# Shaping a nanobody against a GlxA family regulator

Our target is a GlxA family transcriptional regulator with an amidase domain, from Actinomycetes.

Target sequence: MANSVARRLVMPPHRPGGQAQFVAAPVQVEGEHVLAELMAWALGRLERPLTVADLARRANMSPRHLGRQFRSVSGQAPLQWLLAQRVRRAQELLESTGESVESVARSTGMGTATTLRRQFKRVVGVTPDTYRRSFRGAL

Starting nanobody, numbered sequentially along its chain: QVQLAESGGGLVQPGGSLRLSCSASGGILNIYRMGWYRQAPGKQRELVASIRWDKGGKTNYADSVKGRFTISRDNVEKRVYLEMNNLKPEDTAVYYCNANAFAGQYWGQGTQVTVSS

All structures here, and all verdicts on whether binding rises, falls or holds, are computed rather than measured.

## CDR3 beside the target's Ser74

Let's begin with D54E/A103Y, which makes predicted binding far weaker. In the starting binder, Asp54 of CDR2 has no lasting contact, while Ala103 of CDR3 rests against the target's Ser74 and makes a backbone hydrogen bond to its Gln76. The candidate cannot be placed reliably on the target, so its new contacts are unknown. The start remains the running best.

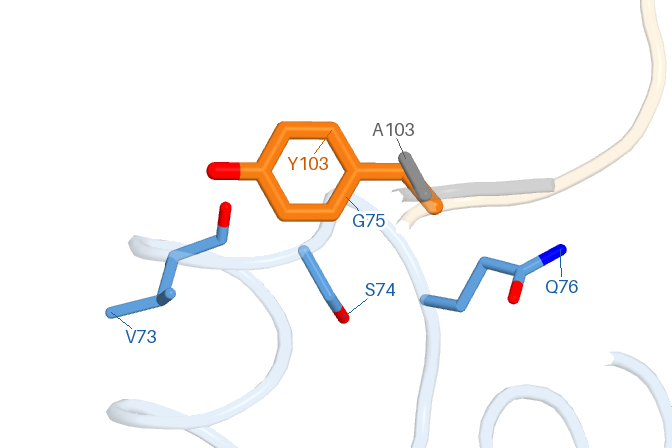
A103Y overlaid on the starting pose, with the old side chain gray, the new one orange, and target residues Val73, Ser74 and Gln76 blue. Here and below, any dashes link polar atoms that lie close in one sampled model; the text follows the consensus of the predictions, so the two can differ.

Next we have N100R/A103Y, a much poorer predicted binder than the start. Asn100, in CDR3, only grazes the target's Gln91, and arginine brings length and positive charge. Two larger side chains in one loop might be hard to accommodate here, but there is no dependable pose to confirm that.

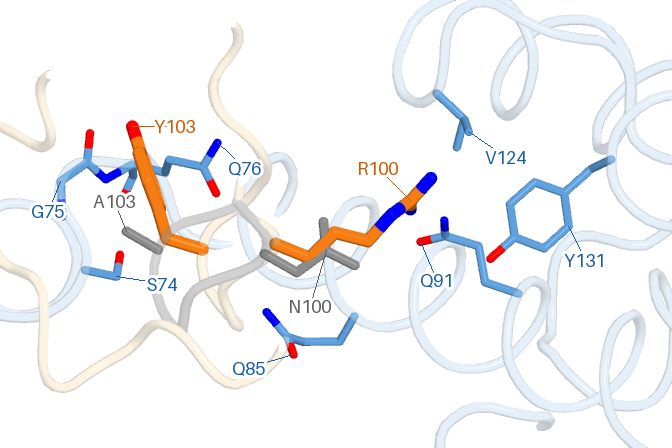
N100R/A103Y overlaid on the starting pose, near target residues Ser74, Gln76, Gln85 and Gln91.

With N30F/A103Y, the modelled interface deteriorates sharply. Asn30, in CDR1, has no steady contact to lose, and neither new ring can be located with confidence. Suspicion naturally falls on the recurring A103Y, although we have not seen it alone.

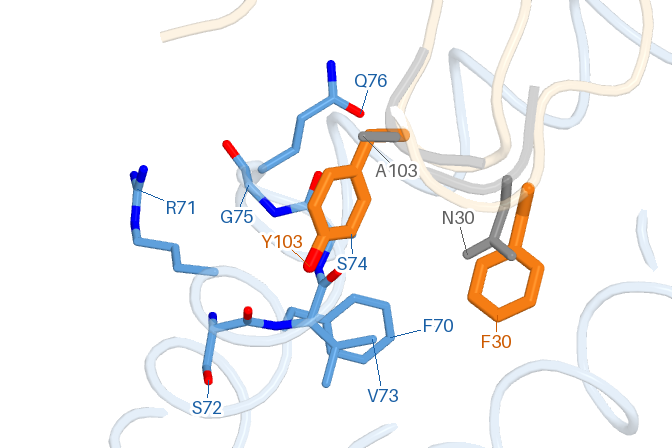
N30F/A103Y overlaid on the starting pose, beside the target stretch from Phe70 to Gln76.

## CDR1 and the target helix carrying Arg88

Now take Y32D/A103Y: predicted binding is again far weaker. The binder's Tyr32 lies against the target's Arg88 and hydrogen bonds to it. You might expect aspartate to suit an arginine, but it has less reach and no ring to pack with. No convincing pose emerges.

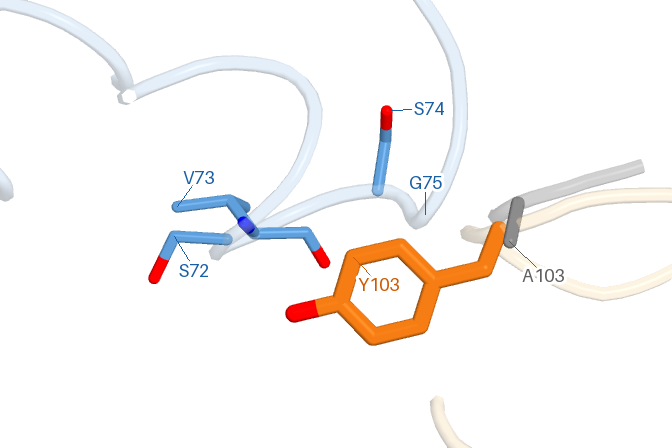
A103Y overlaid on the starting pose, with target residues Ser72 to Gly75.

N30F/Y32D/N100R also gives a much poorer predicted binder. Of the three original residues, only Tyr32 has a substantial contact, with the target's Arg88, so its removal may help explain why the candidate finds no settled position. Notice that the binder keeps Ala103 here, so A103Y cannot account for every setback.

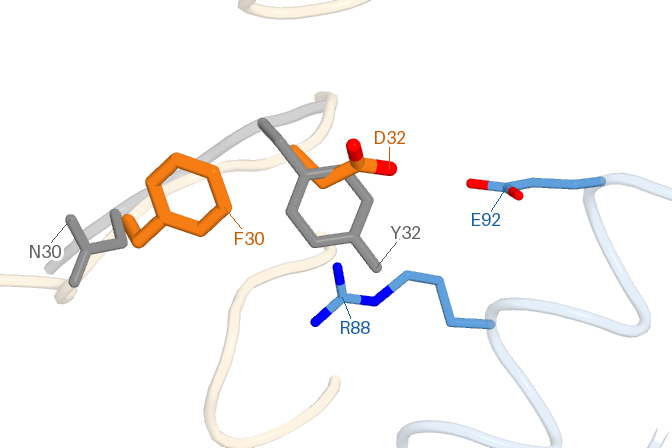
N30F/Y32D overlaid on the starting pose, near target residues Arg88 and Glu92.

For N30F/Y32D/A103Y, predicted binding is far weaker than at the start. The binder gives up the ring that met the target's Arg88 and adds bulk to both CDR1 and CDR3. Its placement is too uncertain to tell us which substitution does the harm.

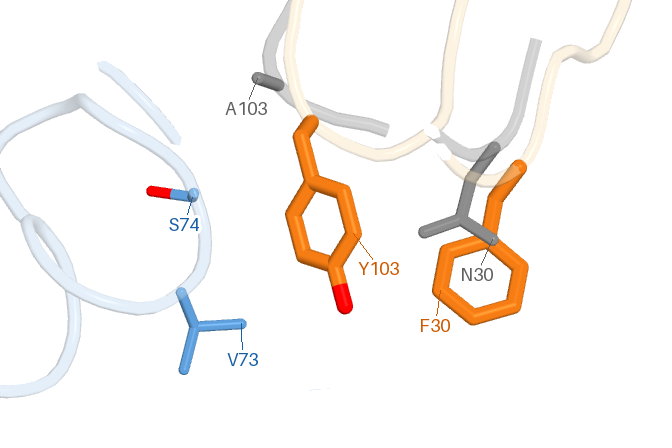
N30F/A103Y overlaid on the starting pose, with target residues Val73 and Ser74.

Under R33N/Q105N, the modelled interface deteriorates severely. Arg33 of CDR1 forms a salt bridge with the target's Glu95 and a hydrogen bond with its Tyr131. Gln105 of CDR3 hydrogen bonds to the target's Gln91 and leans on its Val123. Asparagine shortens both side chains and removes the charge at 33, plausibly loosening both loops, though the resulting pose is uncertain.

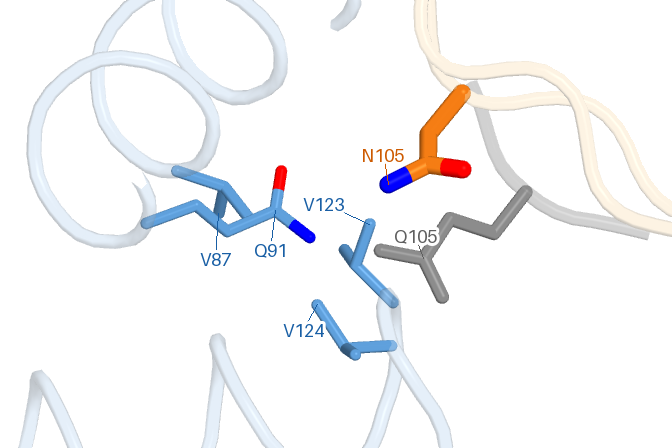
Q105N among target residues Val87, Gln91, Val123 and Val124.

What about Y32H/R33G? Predicted binding is far weaker, with no trustworthy placement. Histidine keeps a ring where tyrosine met the target's Arg88, but glycine has no side chain to offer its Glu95 or Tyr131. Both candidates lacking the binder's Arg33 suggest it matters, without isolating it. The running best is still the start.

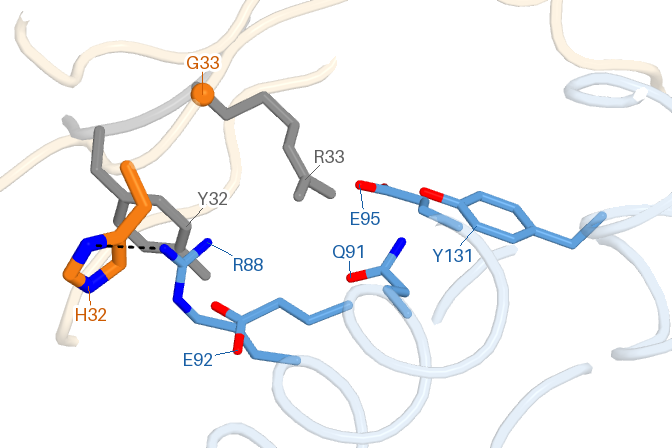
Y32H/R33G with target residues Arg88, Glu92, Glu95 and Tyr131.

## CDR3 near the target's Val87, and the interface rim

We turn to N30F/A101S/Q105F, and the modelled interface improves. Where the binder's Gln105 hydrogen bonded to the target's Gln91 and touched its Val123, Phe105 now lies against the target's Ala84, Val87, Gln91 and Val123. That largely nonpolar patch is a natural home for an aromatic ring.

The binder's Phe30 reaches the target's Phe22, a contact asparagine lacked, while Ser101 in CDR3, like the alanine before it, has no steady partner. The pose shifts, and Arg52 of CDR2 gains a salt bridge to the target's Glu95. Extra packing is a likely reason for the gain, but we cannot divide the credit. All three substitutions go forward in the new running best.

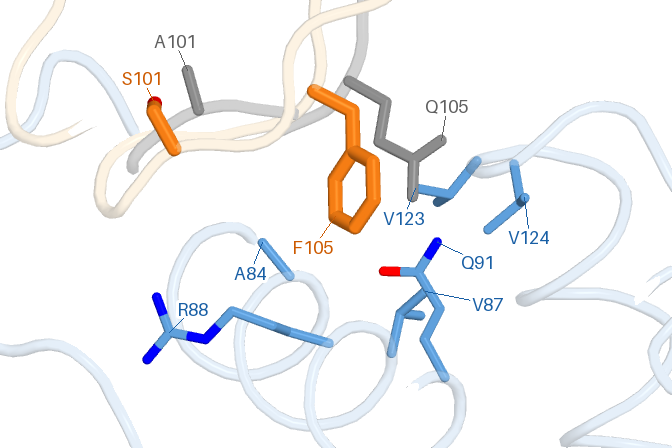
A101S/Q105F with target residues Ala84, Val87, Gln91 and Val123.

On that background, I31A/K58R is a far poorer predicted binder. Neither Ile31 in CDR1 nor Lys58 in CDR2 has a persistent target contact, and the candidate has no reliable pose, so the contacts leave this result unexplained. We keep neither substitution.

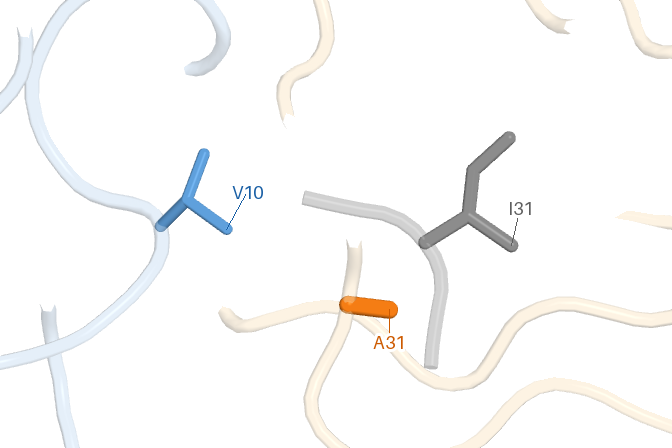
I31A near the target's Val10.

## CDR1 and CDR3 between the target's Ser74 and Glu92

Here is Y32D/A103Y once more, and this time predicted binding is stronger. The binder's Ala103 rested only on the target's Ser74. Tyr103 covers both Val73 and Ser74 on the target and hydrogen bonds to the backbone of its Val10. The binder's Asp32 merely brushes the target's Arg88, where tyrosine had packed. The pose moves, bringing the binder's Phe30 and Phe102 against the target's Pro12.

Remember that this very pair fared badly on the starting design. Presumably N30F/A101S/Q105F seats the binder in a way that accommodates it. Both substitutions join the running best.

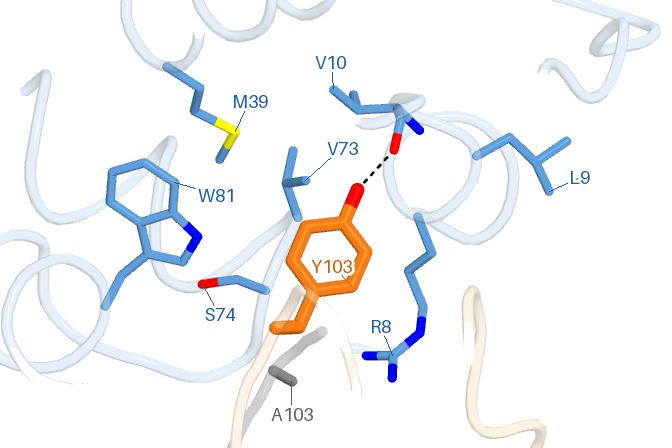
A103Y among target residues Val10, Met39, Val73, Ser74 and Trp81.

Adding N100R/G104T gives a better predicted binder. The binder's Asn100 by now hydrogen bonds to the target's Gln91. Arginine keeps that bond, forms a salt bridge with the target's Glu92 and lies along its Arg88, despite their like charges. In the same loop, Gly104 scarcely met the target's Gln76 and Ala84, whereas threonine has a side chain to rest on Gln76.

The binder shifts again. Its Phe30 and Phe102 trade the target's Pro12 for Pro26, its Ser101 gains a backbone hydrogen bond to the target's Arg88, and its Tyr103 loses the bond to the target's Val10. The gains seem to outweigh that loss and any repulsion, and this candidate becomes the running best.

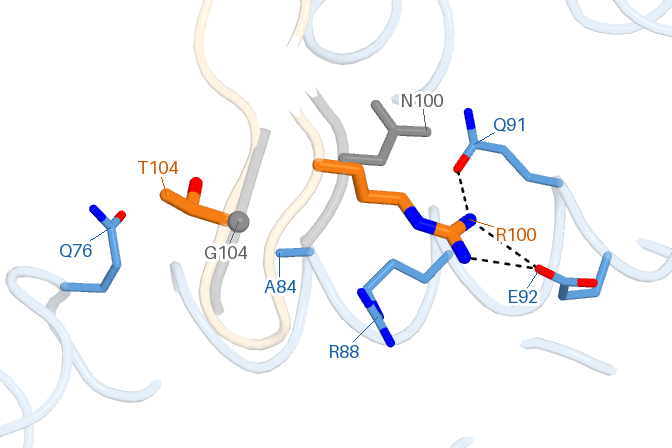
N100R/G104T with target residues Gln76, Arg88, Gln91 and Glu92.

## The CDR3 rings and their neighbours

With S50D/R100Y/Y103F, the modelled interface deteriorates greatly. Ser50 in CDR2 only skims the target's Phe135, an unpromising neighbour for a charged aspartate. Tyrosine at 100 cannot keep the salt bridge to the target's Glu92. Phenylalanine at 103 removes the hydroxyl from a ring lying against the target's Pro26, Met39, Val73 and Ser74. Without a credible pose, we cannot say which matters most.

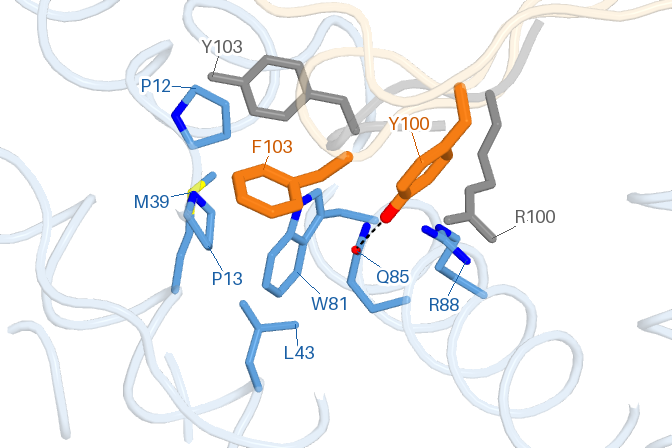
R100Y/Y103F with target residues Met39, Trp81, Gln85 and Arg88.

Consider I31T/F105I, where predicted binding is much weaker. Binder position 31 has no regular partner before or after. Phe105, however, spans the target's Ala84, Val87, Arg88, Gln91 and Val123, and isoleucine retains only Val123. The pose shifts, and the binder's Phe102 leaves the target's Pro26. The likely lesson is that this patch needs the breadth of a ring as well as hydrophobicity.

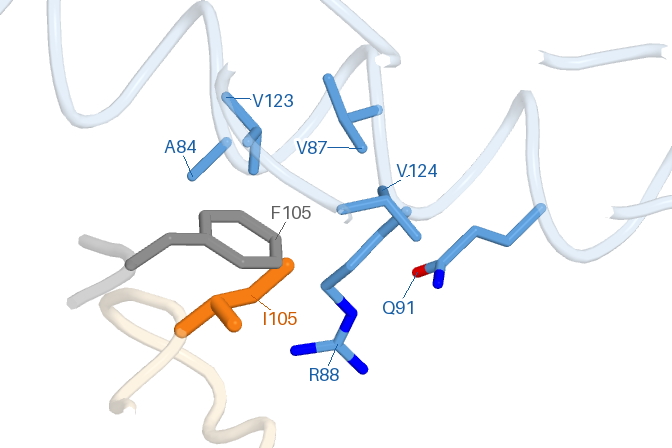
F105I among target residues Ala84, Val87, Arg88, Gln91 and Val123.

F30N/W53F/R100N yields a poorer predicted binder, though the drop is less severe. The binder's Asn30 touches the target's Met11 instead of Pro26, and its Phe102 also loses Pro26. Its Asn100 keeps the hydrogen bond to the target's Gln91 but gives up the contacts with Glu92 and Arg88. In CDR2, position 53 has no steady contact with either ring, and Lys55 picks up a salt bridge to the target's Glu92, apparently too little compensation. The running best stands.

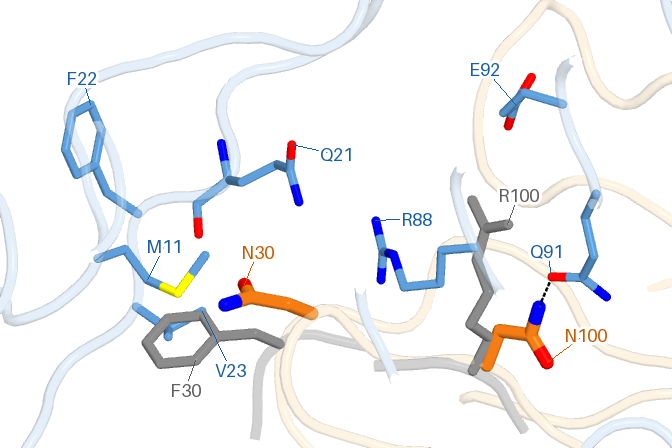
F30N/R100N with target residues Met11, Phe22, Arg88, Gln91 and Glu92.

And Y103M/F105A? The modelled interface deteriorates steeply. Flexible methionine replaces the ring beside the target's Met39 and Val73, while alanine is probably too small to span the patch around its Val87. Losing two broad packing surfaces could explain why no dependable pose appears.

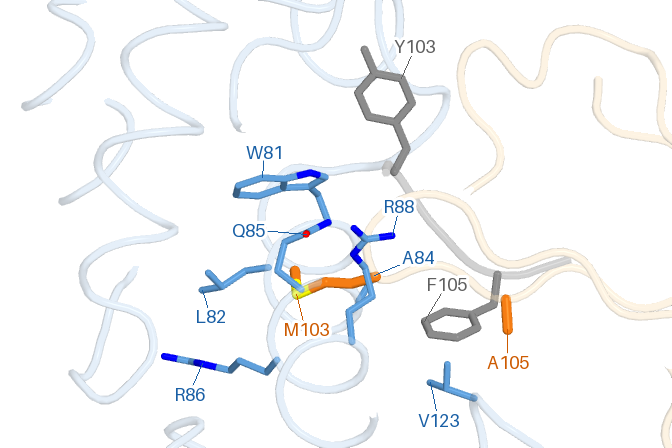
Y103M/F105A overlaid on the running best's pose, near target residues Trp81, Ala84, Gln85, Arg88 and Val123.

S50P/Y103T makes predicted binding far weaker. The binder's Pro50 does settle against the target's Phe135, which serine hardly reached. But its Thr103 exchanges all of tyrosine's packing for a backbone hydrogen bond to the target's Gln85. As the pose moves, the binder's Thr104 gains a hydrogen bond to the target's Gln76, while its Phe30 and Phe102 lose the target's Pro26 and its Arg33 loses the bond to the target's Tyr131. Either the missing ring or proline's backbone constraint could be responsible.

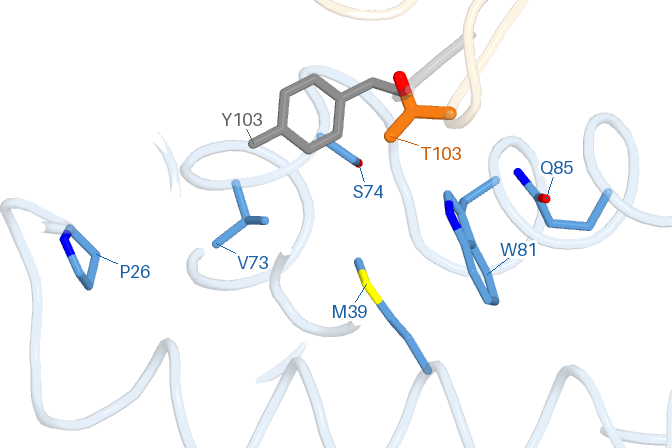
Y103T among target residues Pro26, Met39, Val73, Ser74 and Gln85.

Then comes W53I/T104I, a much poorer predicted binder. The binder's Trp53 has no lasting target contact, while its Thr104 rests on the target's Gln76. Isoleucine is bulkier than threonine and lacks its hydroxyl, which may suit that polar neighbour badly, but the pose is too doubtful to tell. Neither substitution is kept.

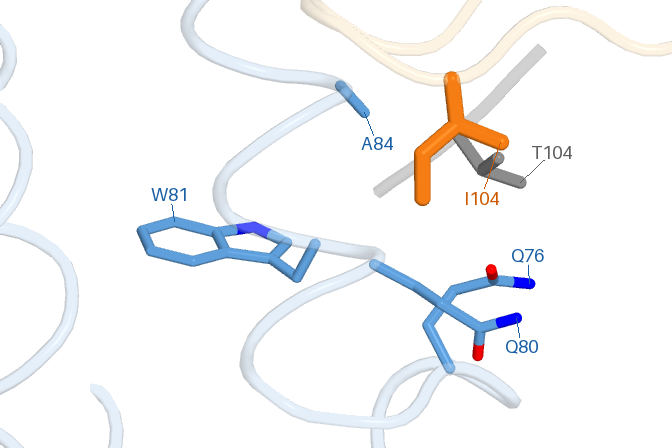
T104I overlaid on the running best's pose, with target residues Gln76, Gln80, Trp81 and Ala84.

## The whole interface

The best design overall carries N30F/Y32D/N100R/A101S/A103Y/G104T/Q105F. Its predicted binding is far stronger than that of the start, and its interface is modelled with confidence.

Final sequence: QVQLAESGGGLVQPGGSLRLSCSASGGILFIDRMGWYRQAPGKQRELVASIRWDKGGKTNYADSVKGRFTISRDNVEKRVYLEMNNLKPEDTAVYYCNARSFYTFYWGQGTQVTVSS

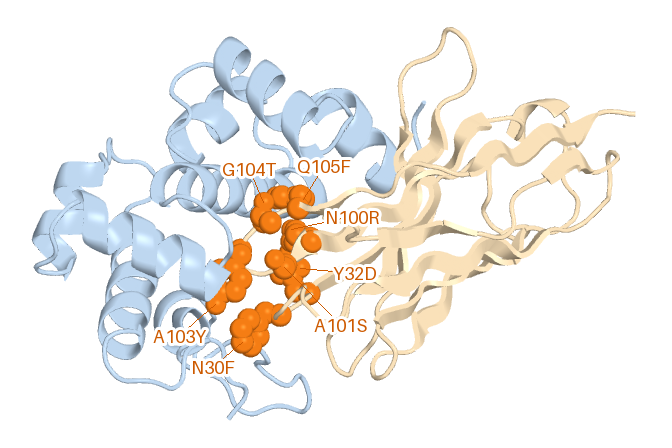
The whole final complex, with the target pale blue, the binder pale orange, and side chains that differ from the start as orange spheres.

So what does this target want? The predictions favor aromatic rings in CDR3: Phe102 against the target's Pro26, Met39, Leu43 and Trp81, Tyr103 against its Pro26, Met39, Val73 and Ser74, and Phe105 across the patch around its Val87 and Val123. The binder's Phe30 adds packing on the target's Pro26, and a small, polar Thr104 fits beside the target's Gln76.

They also favor complementary charge. The binder's Arg33 and Arg52 pair with the target's Glu92 and Glu95, and its Arg100 joins them at Glu92. In the final model, the binder's Asp32 forms a salt bridge with the target's Arg88. The unchanged framework supplies further packing, with Tyr37, Arg45 and Trp107 around the target's Val124 and Val126, and Leu47 and Asn60 on its Phe135.

The predictions argue against replacing the rings at binder positions 103 and 105 with smaller side chains, or removing the arginines at 33 and 100, though every such substitution came with others. Even residues without steady contacts, such as the binder's Ile31 and Lys58, are not safely changed together. And they favor Y32D/A103Y only once N30F/A101S/Q105F is in place, so judge each substitution in the binder that will carry it.